The target is ferredoxin, a small iron-sulfur protein that carries electrons. Its site combines a cysteine-bearing loop with short helices and neighbouring loops, and the binder is the paired heavy-chain and light-chain variable domains of an antibody.

Target sequence: MGKYKLEHDRPNCIGCGACAAVCPEFWEMVEDGKSDIKGAPTRSDHWQEAEFDEKDFEGNKEAADACPVNVIHITNKETGEKVI

Starting binder: VH: DVQLQESGPSLVKPSQTLSLTCSVTGDTIGINAWSWIRKFPGNRLEYMGYVTAKDITNYNPSLKSRISITRDTSKNQYYLDLNSVTTEDTATYYCANGPLDYWGQGTLVTVSA VL: DIVLTQSPATLSVTPGNSVSLSCRASQSIISVLHWYQQKSHESPRLLIKYASQSMSGIPSRFRGRGRGTRFRLSINSVETEDFGMYFCQQTFRGSWTFGGGTKLEIK

Backbone model:
């Protein structure tokens, strides 16, 4: 069970590639030109969701910061804080 | 095959609004992002902005007060409005999909009195 | 904004020879750089994504490489249909920007 929740508003992804460049362990570009969180299930609203621990915080935070449309969100599950 | 086609006036007077339409065939605009780009005389390209599947827009800051990109999913079209044009807005305007791997043919718009 | 500086501005080459086009970023864009070709009276055509990933249908003589701030597009054995403008573009951060272009012309 990861300390952080990672969410991707995939419908609004524009395919810039920045997230996959800064955090390739979690992010990849796929055939429709958008990014995926690797291995993450797709929700009924077409968002993707995964969890990660503190060791991956810097990489995923950098991916979210690089997103020009701000479609990557991180929540601290222990505190409820929306980091981004 | 995805095809994009720009349409609109080829001549616009200074201070008017430049309005262009992009008609898309071979794909539905309701599920992707769509872009406008322009090429100035002298071969300089400028990315103008995009609109996403949820009507989220992002505009080049140099144009932000003057630009509007909208869409009509029922017509499979999206639009560029550029307000208060000057002769410096003379360019060839292209529509393209979000990742810029499909482009329209381009339409030259001249801004002249 | 991230500035992309392309050099040379013009590159004259005899068909059959190989060339290399340069694009330098004002700050690291890791590998989030793309190359376009634009021939006279045509729209830009995406050749290479993410520094080195060739698009489907692009001849193998086109090869991209680079990471960080320095990128190159190589064209081995230039053919007559290759003449035209070449632009690099970054989509890593801020407003997306294009380089000023390199004109590839016949010597």
């Amino acid at each position: 069970m990861g300390k952080y929740k990672l969410e991707h508003d995939r419908p609004n992804c524009i395919g810039c590639g920045a997230c996959a460049a800064v955090c390739p362990e979690f992010w990849e570009m796929v055939e429709d030109g958008k990014s995926d969180i690797k291995g993450a299930p797709t929700r009924s609203d077409h968002w993707q969701e995964a969890e990660f621990d503190e060791k991956d915080f810097e990489g995923n935070k950098e991916a979210a910061d690089a997103c020009p449309v701000n479609v990557i969100h991180i929540t601290n599950k222990e505190t409820g804080e929306k980091v981004i | 095959d995805v095809q994009l086609q720009e349409s609109g006036p080829s001549l616009v007077k200074p201070s008017q609004t430049l309005s262009l339409t992009c008609s898309v065939t071979g794909d539905t605009i309701g599920i992707n992002a769509w872009s406008w780009i322009r090429k100035f005389p002298g071969n300089r390209l400028e990315y103008m902005g995009y609109v996403t599947a949820k009507d989220i827009t992002n505009y080049n800051p140099s144009l932000k007060s003057r630009i509007s990109i909208t869409r009509d999913t029922s017509k499979n079209q999206y639009y560029l409005d550029l307000n208060s044009v000057t002769t410096e807005d003379t360019a060839t305007y292209y529509c393209a999909n979000g990742p810029l791997d499909y482009w329209g043919q381009g339409t030259l718009v001249t801004v002249s009195a | 904004d991230i500035v992309l500086t392309q050099s040379p501005a013009t590159l004259s080459v005899t068909p059959g020879n190989s060339v290399s086009l340069s694009c330098r970023a004002s700050q690291s864009i890791i590998s989030v750089l793309h190359w376009y070709q634009q021939k006279s009276h045509e729209s830009p055509r995406l050749l290479i994504k993410y520094a080195s990933q060739s698009m489907s249908g692009i001849p193998s003589r086109f090869r991209g490489r680079g990471r960080g701030t320095r990128f190159r597009l190589s064209i081995n054995s230039v053919e007559t249909e290759d003449f035209g403008m070449y632009f690099c573009q970054q989509t890593f951060r801020g407003s997306w920007t294009f380089g000023g272009g390199t004109k590839l012309e016949i010597k």

Numbering runs sequentially along each chain rather than following an antibody scheme. All structures and binding outcomes here are computed estimates, and none has been measured. Each variant is compared with the template, the best design so far.

We begin with heavy-chain Thr52→Phe and Gly98→Ile, plus light-chain Val32→Leu. Thr52 hydrogen-bonds to target Asn12, Gly98 grazes target Ile14, and Val32 rests on target Gly17. If this variant is tested, it should come out level with the template, which stays. In a shifted pose, Phe52 covers target Asn12, Cys13 and Ile14, Ile98 meets Ile14 and Cys16, and Leu32 reaches Ala18, Val22 and Ala66. The added packing may be offset by the lost hydrogen bond and by contacts surrendered elsewhere.

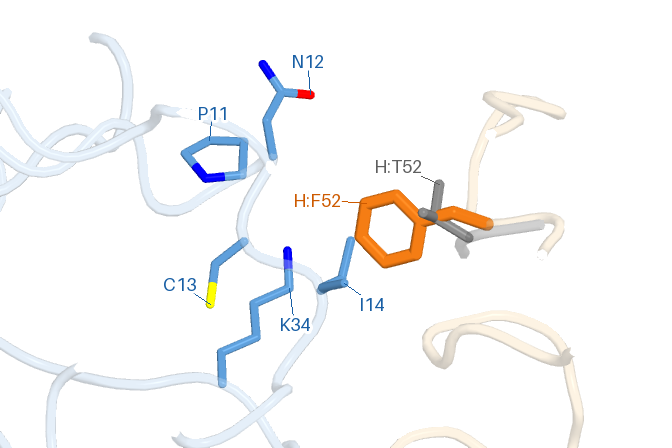
Heavy-chain Thr52→Phe near target Asn12, Cys13 and Ile14, with the old side chain gray, the new one orange and target residues blue. Dashes in these pictures mark polar contacts in a single prediction; the description keeps to bonds found in a majority of the models.

The next variant combines heavy-chain Asn32→Leu with light-chain Ser31→Ile and Gly94→Lys. Asn32 only brushes target Lys34, Ser31 brushes target Ala21, and Gly94 has no steady partner. It is predicted to bind far better and becomes the template. The pose shifts, with Leu32 against target Ile14 and Lys34, Ile31 against Ala21 and Val22, and Lys94 just reaching Pro68 and Asn70. Replacing small polar groups with hydrocarbon plausibly buries more greasy surface, though no single substitution can take the credit.

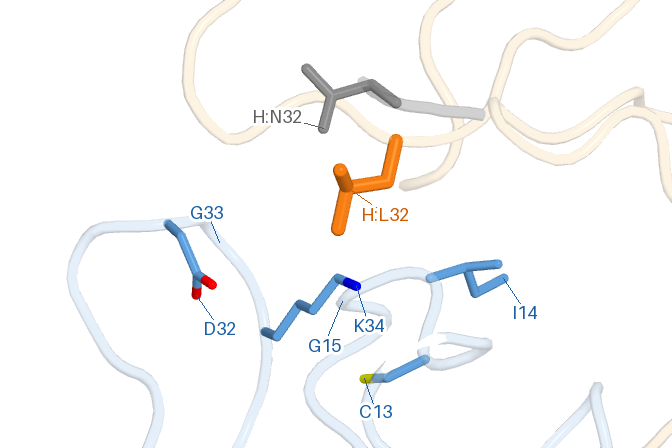
Heavy-chain Asn32→Leu near target Ile14, Gly33 and Lys34.

Now consider light-chain Tyr50→Leu with Arg93→Met. Tyr50, in CDR-L2, hydrogen-bonds to the backbone of target Cys16 and Ala18 and lies on Gly17, Ala18 and Ala21. Arg93, in CDR-L3, forms a salt bridge with target Asp65 and hydrogen-bonds to the backbone of Asp65 and Ala66. Should these substitutions be made, recognition is expected to deteriorate sharply. No reliable pose emerges, perhaps because neither new side chain can supply the polar bonds of the old.

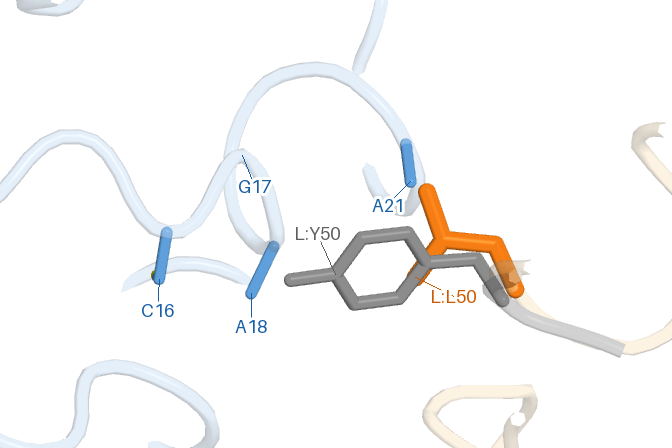
Light-chain Tyr50→Leu overlaid on the template's pose, near target Cys16, Gly17, Ala18 and Ala21.

Light-chain Ile30→Tyr and Trp96→Leu change the residues that sit against target Glu62 and Pro68, respectively. If tested, the pair should fall far behind the template. The complex cannot be modelled with confidence. Proline packs well against aromatic rings, so losing tryptophan could matter, but so could the extra bulk at position 30.

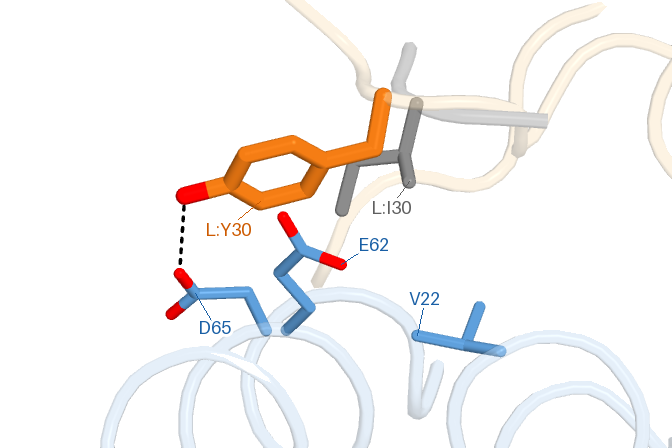
Light-chain Ile30→Tyr near target Val22, Glu62 and Asp65.

Heavy-chain Gly30→Thr alters a CDR-H1 residue that skims target Asp32 and Gly33. This variant is predicted to bind much worse, and its placement on the target is uncertain. Such faint contacts do not explain the loss. A side chain that branches next to the backbone may disturb the loop.

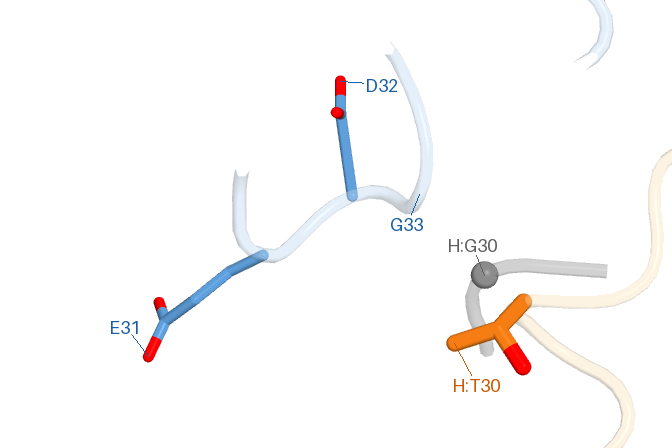
Heavy-chain Gly30→Thr overlaid on the template's pose, near target Glu31, Asp32 and Gly33.

Heavy-chain Leu32→Tyr comes with light-chain Tyr50→His. Leu32 lies on target Ile14 and Lys34, while Tyr50 bonds to the backbone of target Cys16 and Ala18. Should both be made, predicted recognition drops steeply, with no dependable pose. Histidine may be too short to reach that backbone, or tyrosine too large for the place leucine fills.

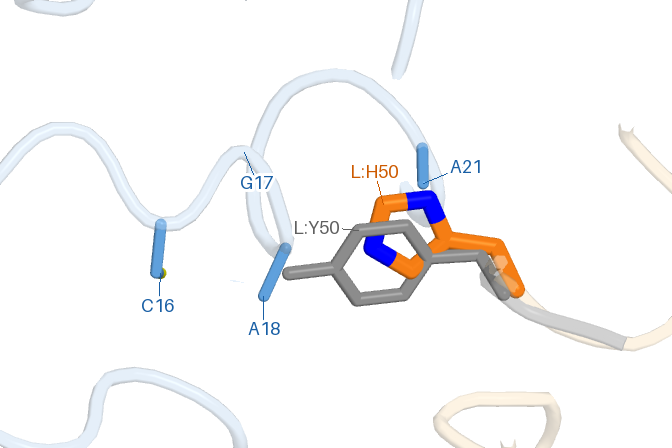
Light-chain Tyr50→His overlaid on the template's pose, near target Cys16, Gly17, Ala18 and Ala21.

Next are heavy-chain Gly30→Arg and light-chain Phe92→Tyr. Gly30 lightly touches target Asp32 and Gly33, and Phe92 lies over target Asp65 and Ala66. If tested, this variant should come out ahead, so it becomes the template. Arg30 packs against target Gly33, Tyr92 keeps the contacts of phenylalanine, and heavy-chain Ala33 and Lys54 pick up target Ile14 and Pro11. Either substitution could be responsible. Position 30 evidently need not be glycine, and arginine may fit because it is flexible and unbranched near the backbone.

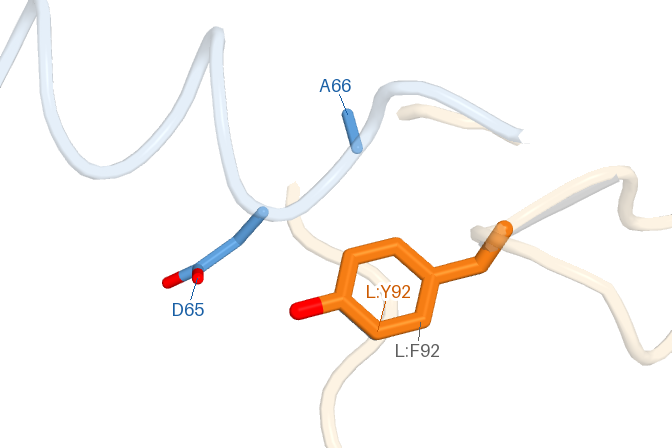
Light-chain Phe92→Tyr near target Asp65 and Ala66.

Heavy-chain Lys54→Tyr and Pro99→Val change a CDR-H2 residue resting on target Pro11 and a CDR-H3 residue with no lasting contact. The variant is predicted to bind better, and both substitutions are carried forward. Tyr54 settles on target Asn12, and Val99 reaches Cys16. A flat ring on an amide and a small hydrophobic group beside cysteine are both plausible sources of the gain.

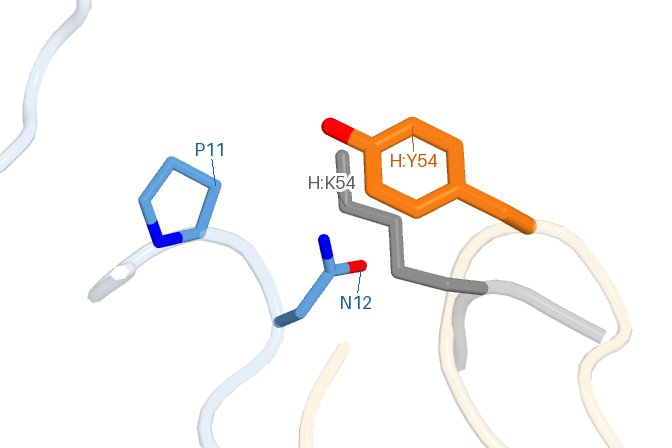
Heavy-chain Lys54→Tyr near target Pro11 and Asn12.

Light-chain Ile30→Leu is paired with Tyr50→Leu. Ile30 touches target Glu62, and Tyr50 holds the target backbone at Cys16 and Ala18. Should these be made, recognition is expected to weaken. Leu30 keeps Glu62, and Leu50 still covers target Gly17 and Ala18, but its hydrogen bonds are gone. Light-chain Arg93 also loses its bond to the Asp65 backbone. The missing tyrosine hydroxyl is the likelier cause.

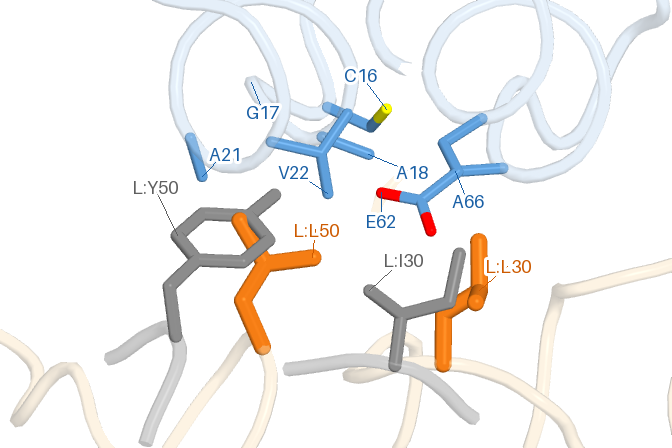
Light-chain Tyr50→Leu and Ile30→Leu near target Cys16, Gly17, Ala18 and Glu62.

The heavy chain has its own Tyr50, which grazes target Pro68 and Val69. Heavy-chain Tyr50→His is combined with light-chain Tyr92→Met, at the contact with target Asp65 and Ala66. If tested, the variant should trail the template badly. The pose shifts: His50 hydrogen-bonds to the target Pro68 backbone, while Met92 moves to Val22. The new bond apparently cannot make up for contacts lost, including those at target Lys34 and Glu62.

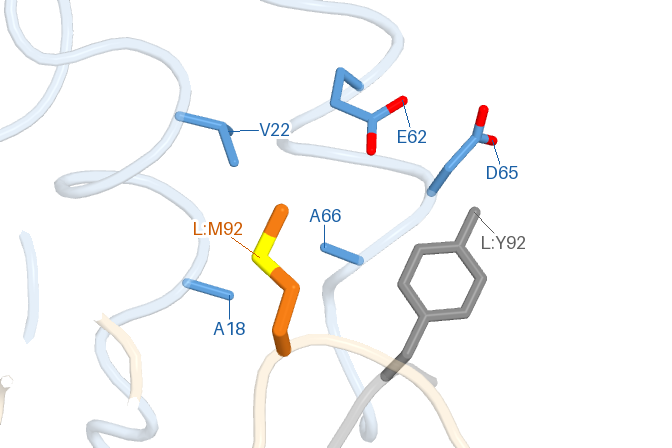
Light-chain Tyr92→Met near target Val22, Asp65 and Ala66.

Light-chain Lys94→Arg changes a residue that only just reaches target Pro68. The variant is predicted to bind about equally, so lysine stays. Arginine makes the same glancing contact, suggesting that this peripheral position does not distinguish between long, positive side chains.

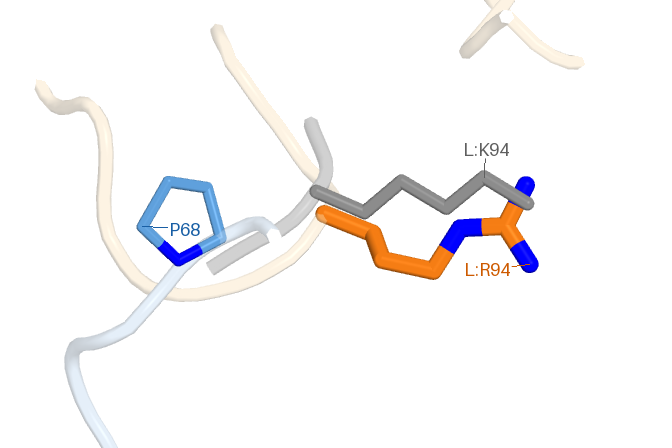
Light-chain Lys94→Arg near target Pro68.

Heavy-chain Gly98→Ile now appears alone, at a CDR-H3 position with no steady contact in this template. Should it be made, recognition is expected to improve, and the variant becomes the template. Ile98 packs against target Ile14, probably filling space that glycine leaves empty. The same substitution was part of the first variant, where its companions or the different pose may have masked a benefit.

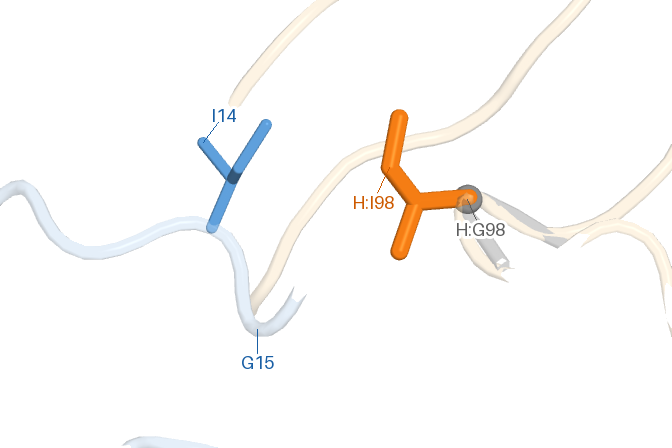
Heavy-chain Gly98→Ile near target Ile14 and Gly15.

Light-chain Val32→Ile accompanies Tyr50→Leu. Val32 brushes target Val22 and Ala66, while Tyr50 bonds to target Cys16 and Ala18. If tested, this pair should finish far behind the template. Ile32 packs on target Ala18 and Ala66, and Leu50 covers Gly17, Ala18 and Ala21 just as tyrosine does. The hydrogen bonds are missing, however, as is the backbone bond from light-chain Arg93 to target Ala66. Packing alone seems insufficient at position 50.

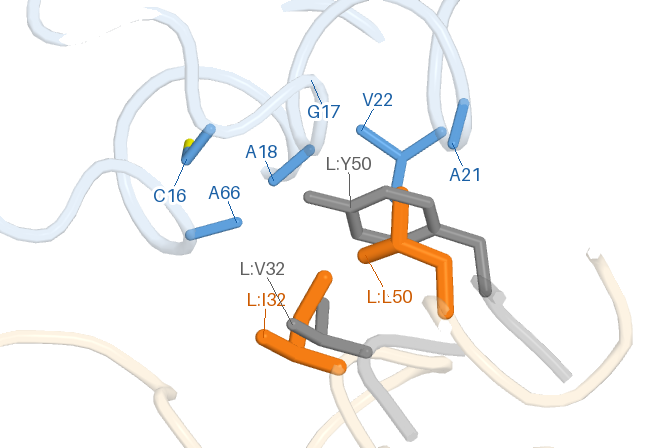
Light-chain Tyr50→Leu and Val32→Ile near target Cys16, Ala18, Ala21 and Ala66.

Heavy-chain Thr52→Ser joins light-chain Ile30→Leu and Ile31→Leu. Thr52 touches target Ile14, Ile30 touches Glu62, and Ile31 spans Ala21 and Val22. The variant is predicted to bind about as well as the template, which is retained. Ser52 loosens its hold on Ile14, Leu31 keeps only Ala21, and Leu30 takes over Val22 while keeping Glu62. These conservative changes seem mainly to redistribute the packing.

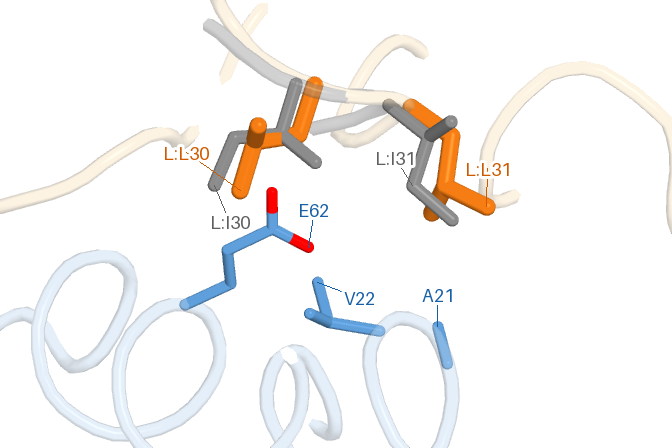
Light-chain Ile30→Leu and Ile31→Leu near target Ala21, Val22 and Glu62.

Heavy-chain Tyr54→Leu and light-chain Tyr92→His replace rings that now cover target Pro11 and Asn12, and target Asp65 and Ala66, respectively. Should both be made, modelled recognition deteriorates greatly. Leu54 keeps only Asn12, His92 keeps only Ala66, and light-chain Arg93 loses its backbone bond to Ala66. Both smaller side chains cover less of the target, and either could account for the loss.

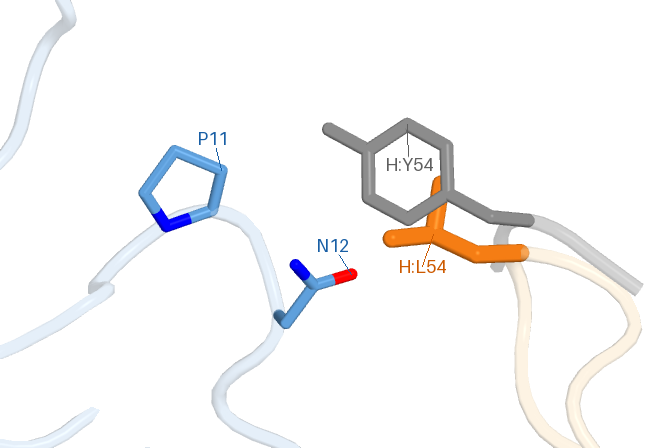
Heavy-chain Tyr54→Leu near target Pro11 and Asn12.

Light-chain Tyr92→Arg changes the ring on target Asp65 and Ala66 by itself. If tested, it should land far below the template. Arg92 merely skims target Glu62, Asp65 and Ala66, forming no salt bridge despite the nearby acids, and several heavy-chain contacts slip. This spot seems to reward a broad, flat ring more than a complementary charge.

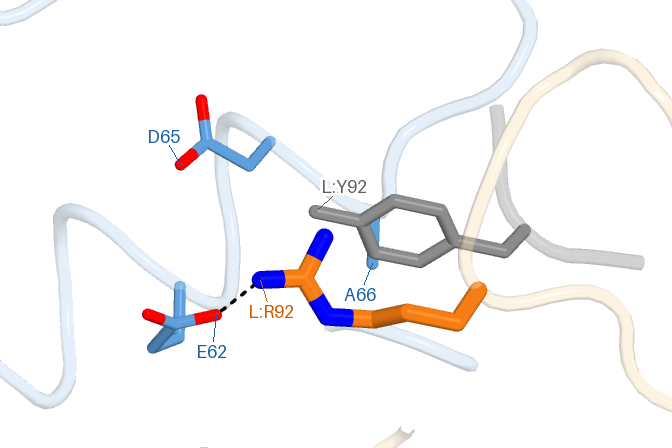
Light-chain Tyr92→Arg near target Glu62, Asp65 and Ala66.

Heavy-chain Ile98→Thr is combined with light-chain Arg93→Met. Ile98 rests on target Ile14, and Arg93 grips target Asp65 and Ala66. The variant is predicted to bind worse. Thr98 still touches Ile14, but Met93 gives up the salt bridge and hydrogen bonds, and a new salt bridge from heavy-chain Arg30 to target Glu31 does not compensate. Losing Arg93 is the likely cost, although the more polar threonine may contribute.

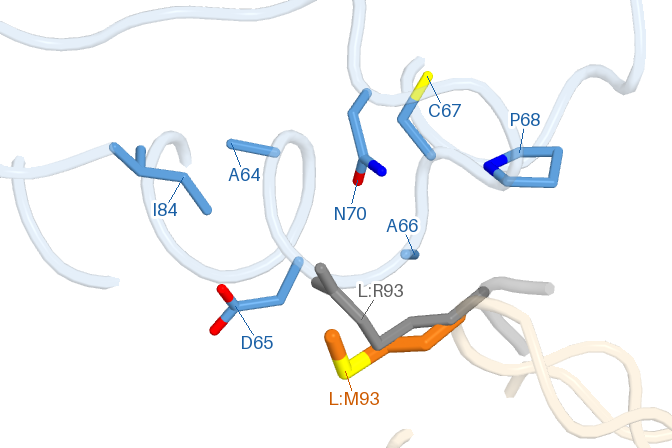
Light-chain Arg93→Met near target Asp65, Ala66 and Pro68.

Light-chain Ile31→Arg changes the CDR-L1 residue lying on target Ala21 and Val22. Should it be made, recognition is expected to decline. Arg31 hydrogen-bonds to the Ala21 backbone and still touches Val22, but no longer packs on Ala21. That bond probably fails to repay the cost of bringing a charge onto a nonpolar patch.

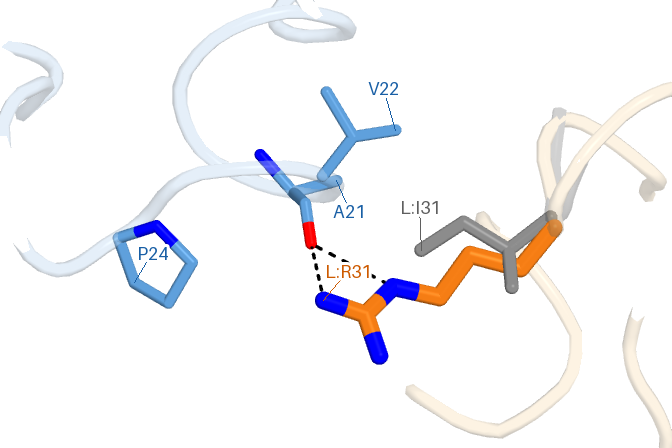
Light-chain Ile31→Arg near target Ala21, Val22 and Pro24.

The best design overall is the template established by Gly98→Ile. It carries heavy-chain Gly30→Arg, Asn32→Leu, Lys54→Tyr, Gly98→Ile and Pro99→Val, with light-chain Ser31→Ile, Phe92→Tyr and Gly94→Lys. Its interface is modelled with confidence, and it is predicted to bind far better than the starting design.

Final binder: VH: DVQLQESGPSLVKPSQTLSLTCSVTGDTIRILAWSWIRKFPGNRLEYMGYVTAYDITNYNPSLKSRISITRDTSKNQYYLDLNSVTTEDTATYYCANIVLDYWGQGTLVTVSA VL: DIVLTQSPATLSVTPGNSVSLSCRASQSIIIVLHWYQQKSHESPRLLIKYASQSMSGIPSRFRGRGRGTRFRLSINSVETEDFGMYFCQQTYRKSWTFGGGTKLEIK

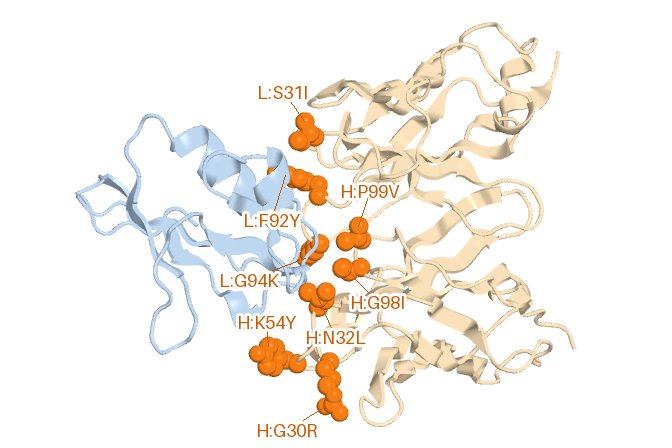
The final complex, with the target pale blue, the binder pale orange and side chains that differ from the start shown as orange spheres.

The predictions favor a heavy chain that surrounds target Ile14 with close packing, from Leu32, Ala33, Tyr50, Thr52 and especially Ile98, while Tyr54 lays a ring over target Pro11 and Asn12. On the light chain, they favor an aliphatic residue at 31 for target Ala21 and Val22, and a large aromatic ring at 92 over target Asp65 and Ala66. Light-chain Tyr50 appears to anchor the target backbone at Cys16 and Ala18, and Arg93 to hold Asp65. Every variant replacing either fares worse, although each also carries another substitution. Light-chain Trp96 on target Pro68 and framework Arg67, salt-bridged to target Glu62, complete the interface.

The predictions argue against arginine at light-chain 31 or 92, threonine at heavy-chain 30, and trading the contacting aromatic rings for smaller side chains. Conservative changes look tolerable at heavy-chain 52 and light-chain 30, 31 and 94. Above all, they favor adding nonpolar packing while preserving the light chain's polar anchors.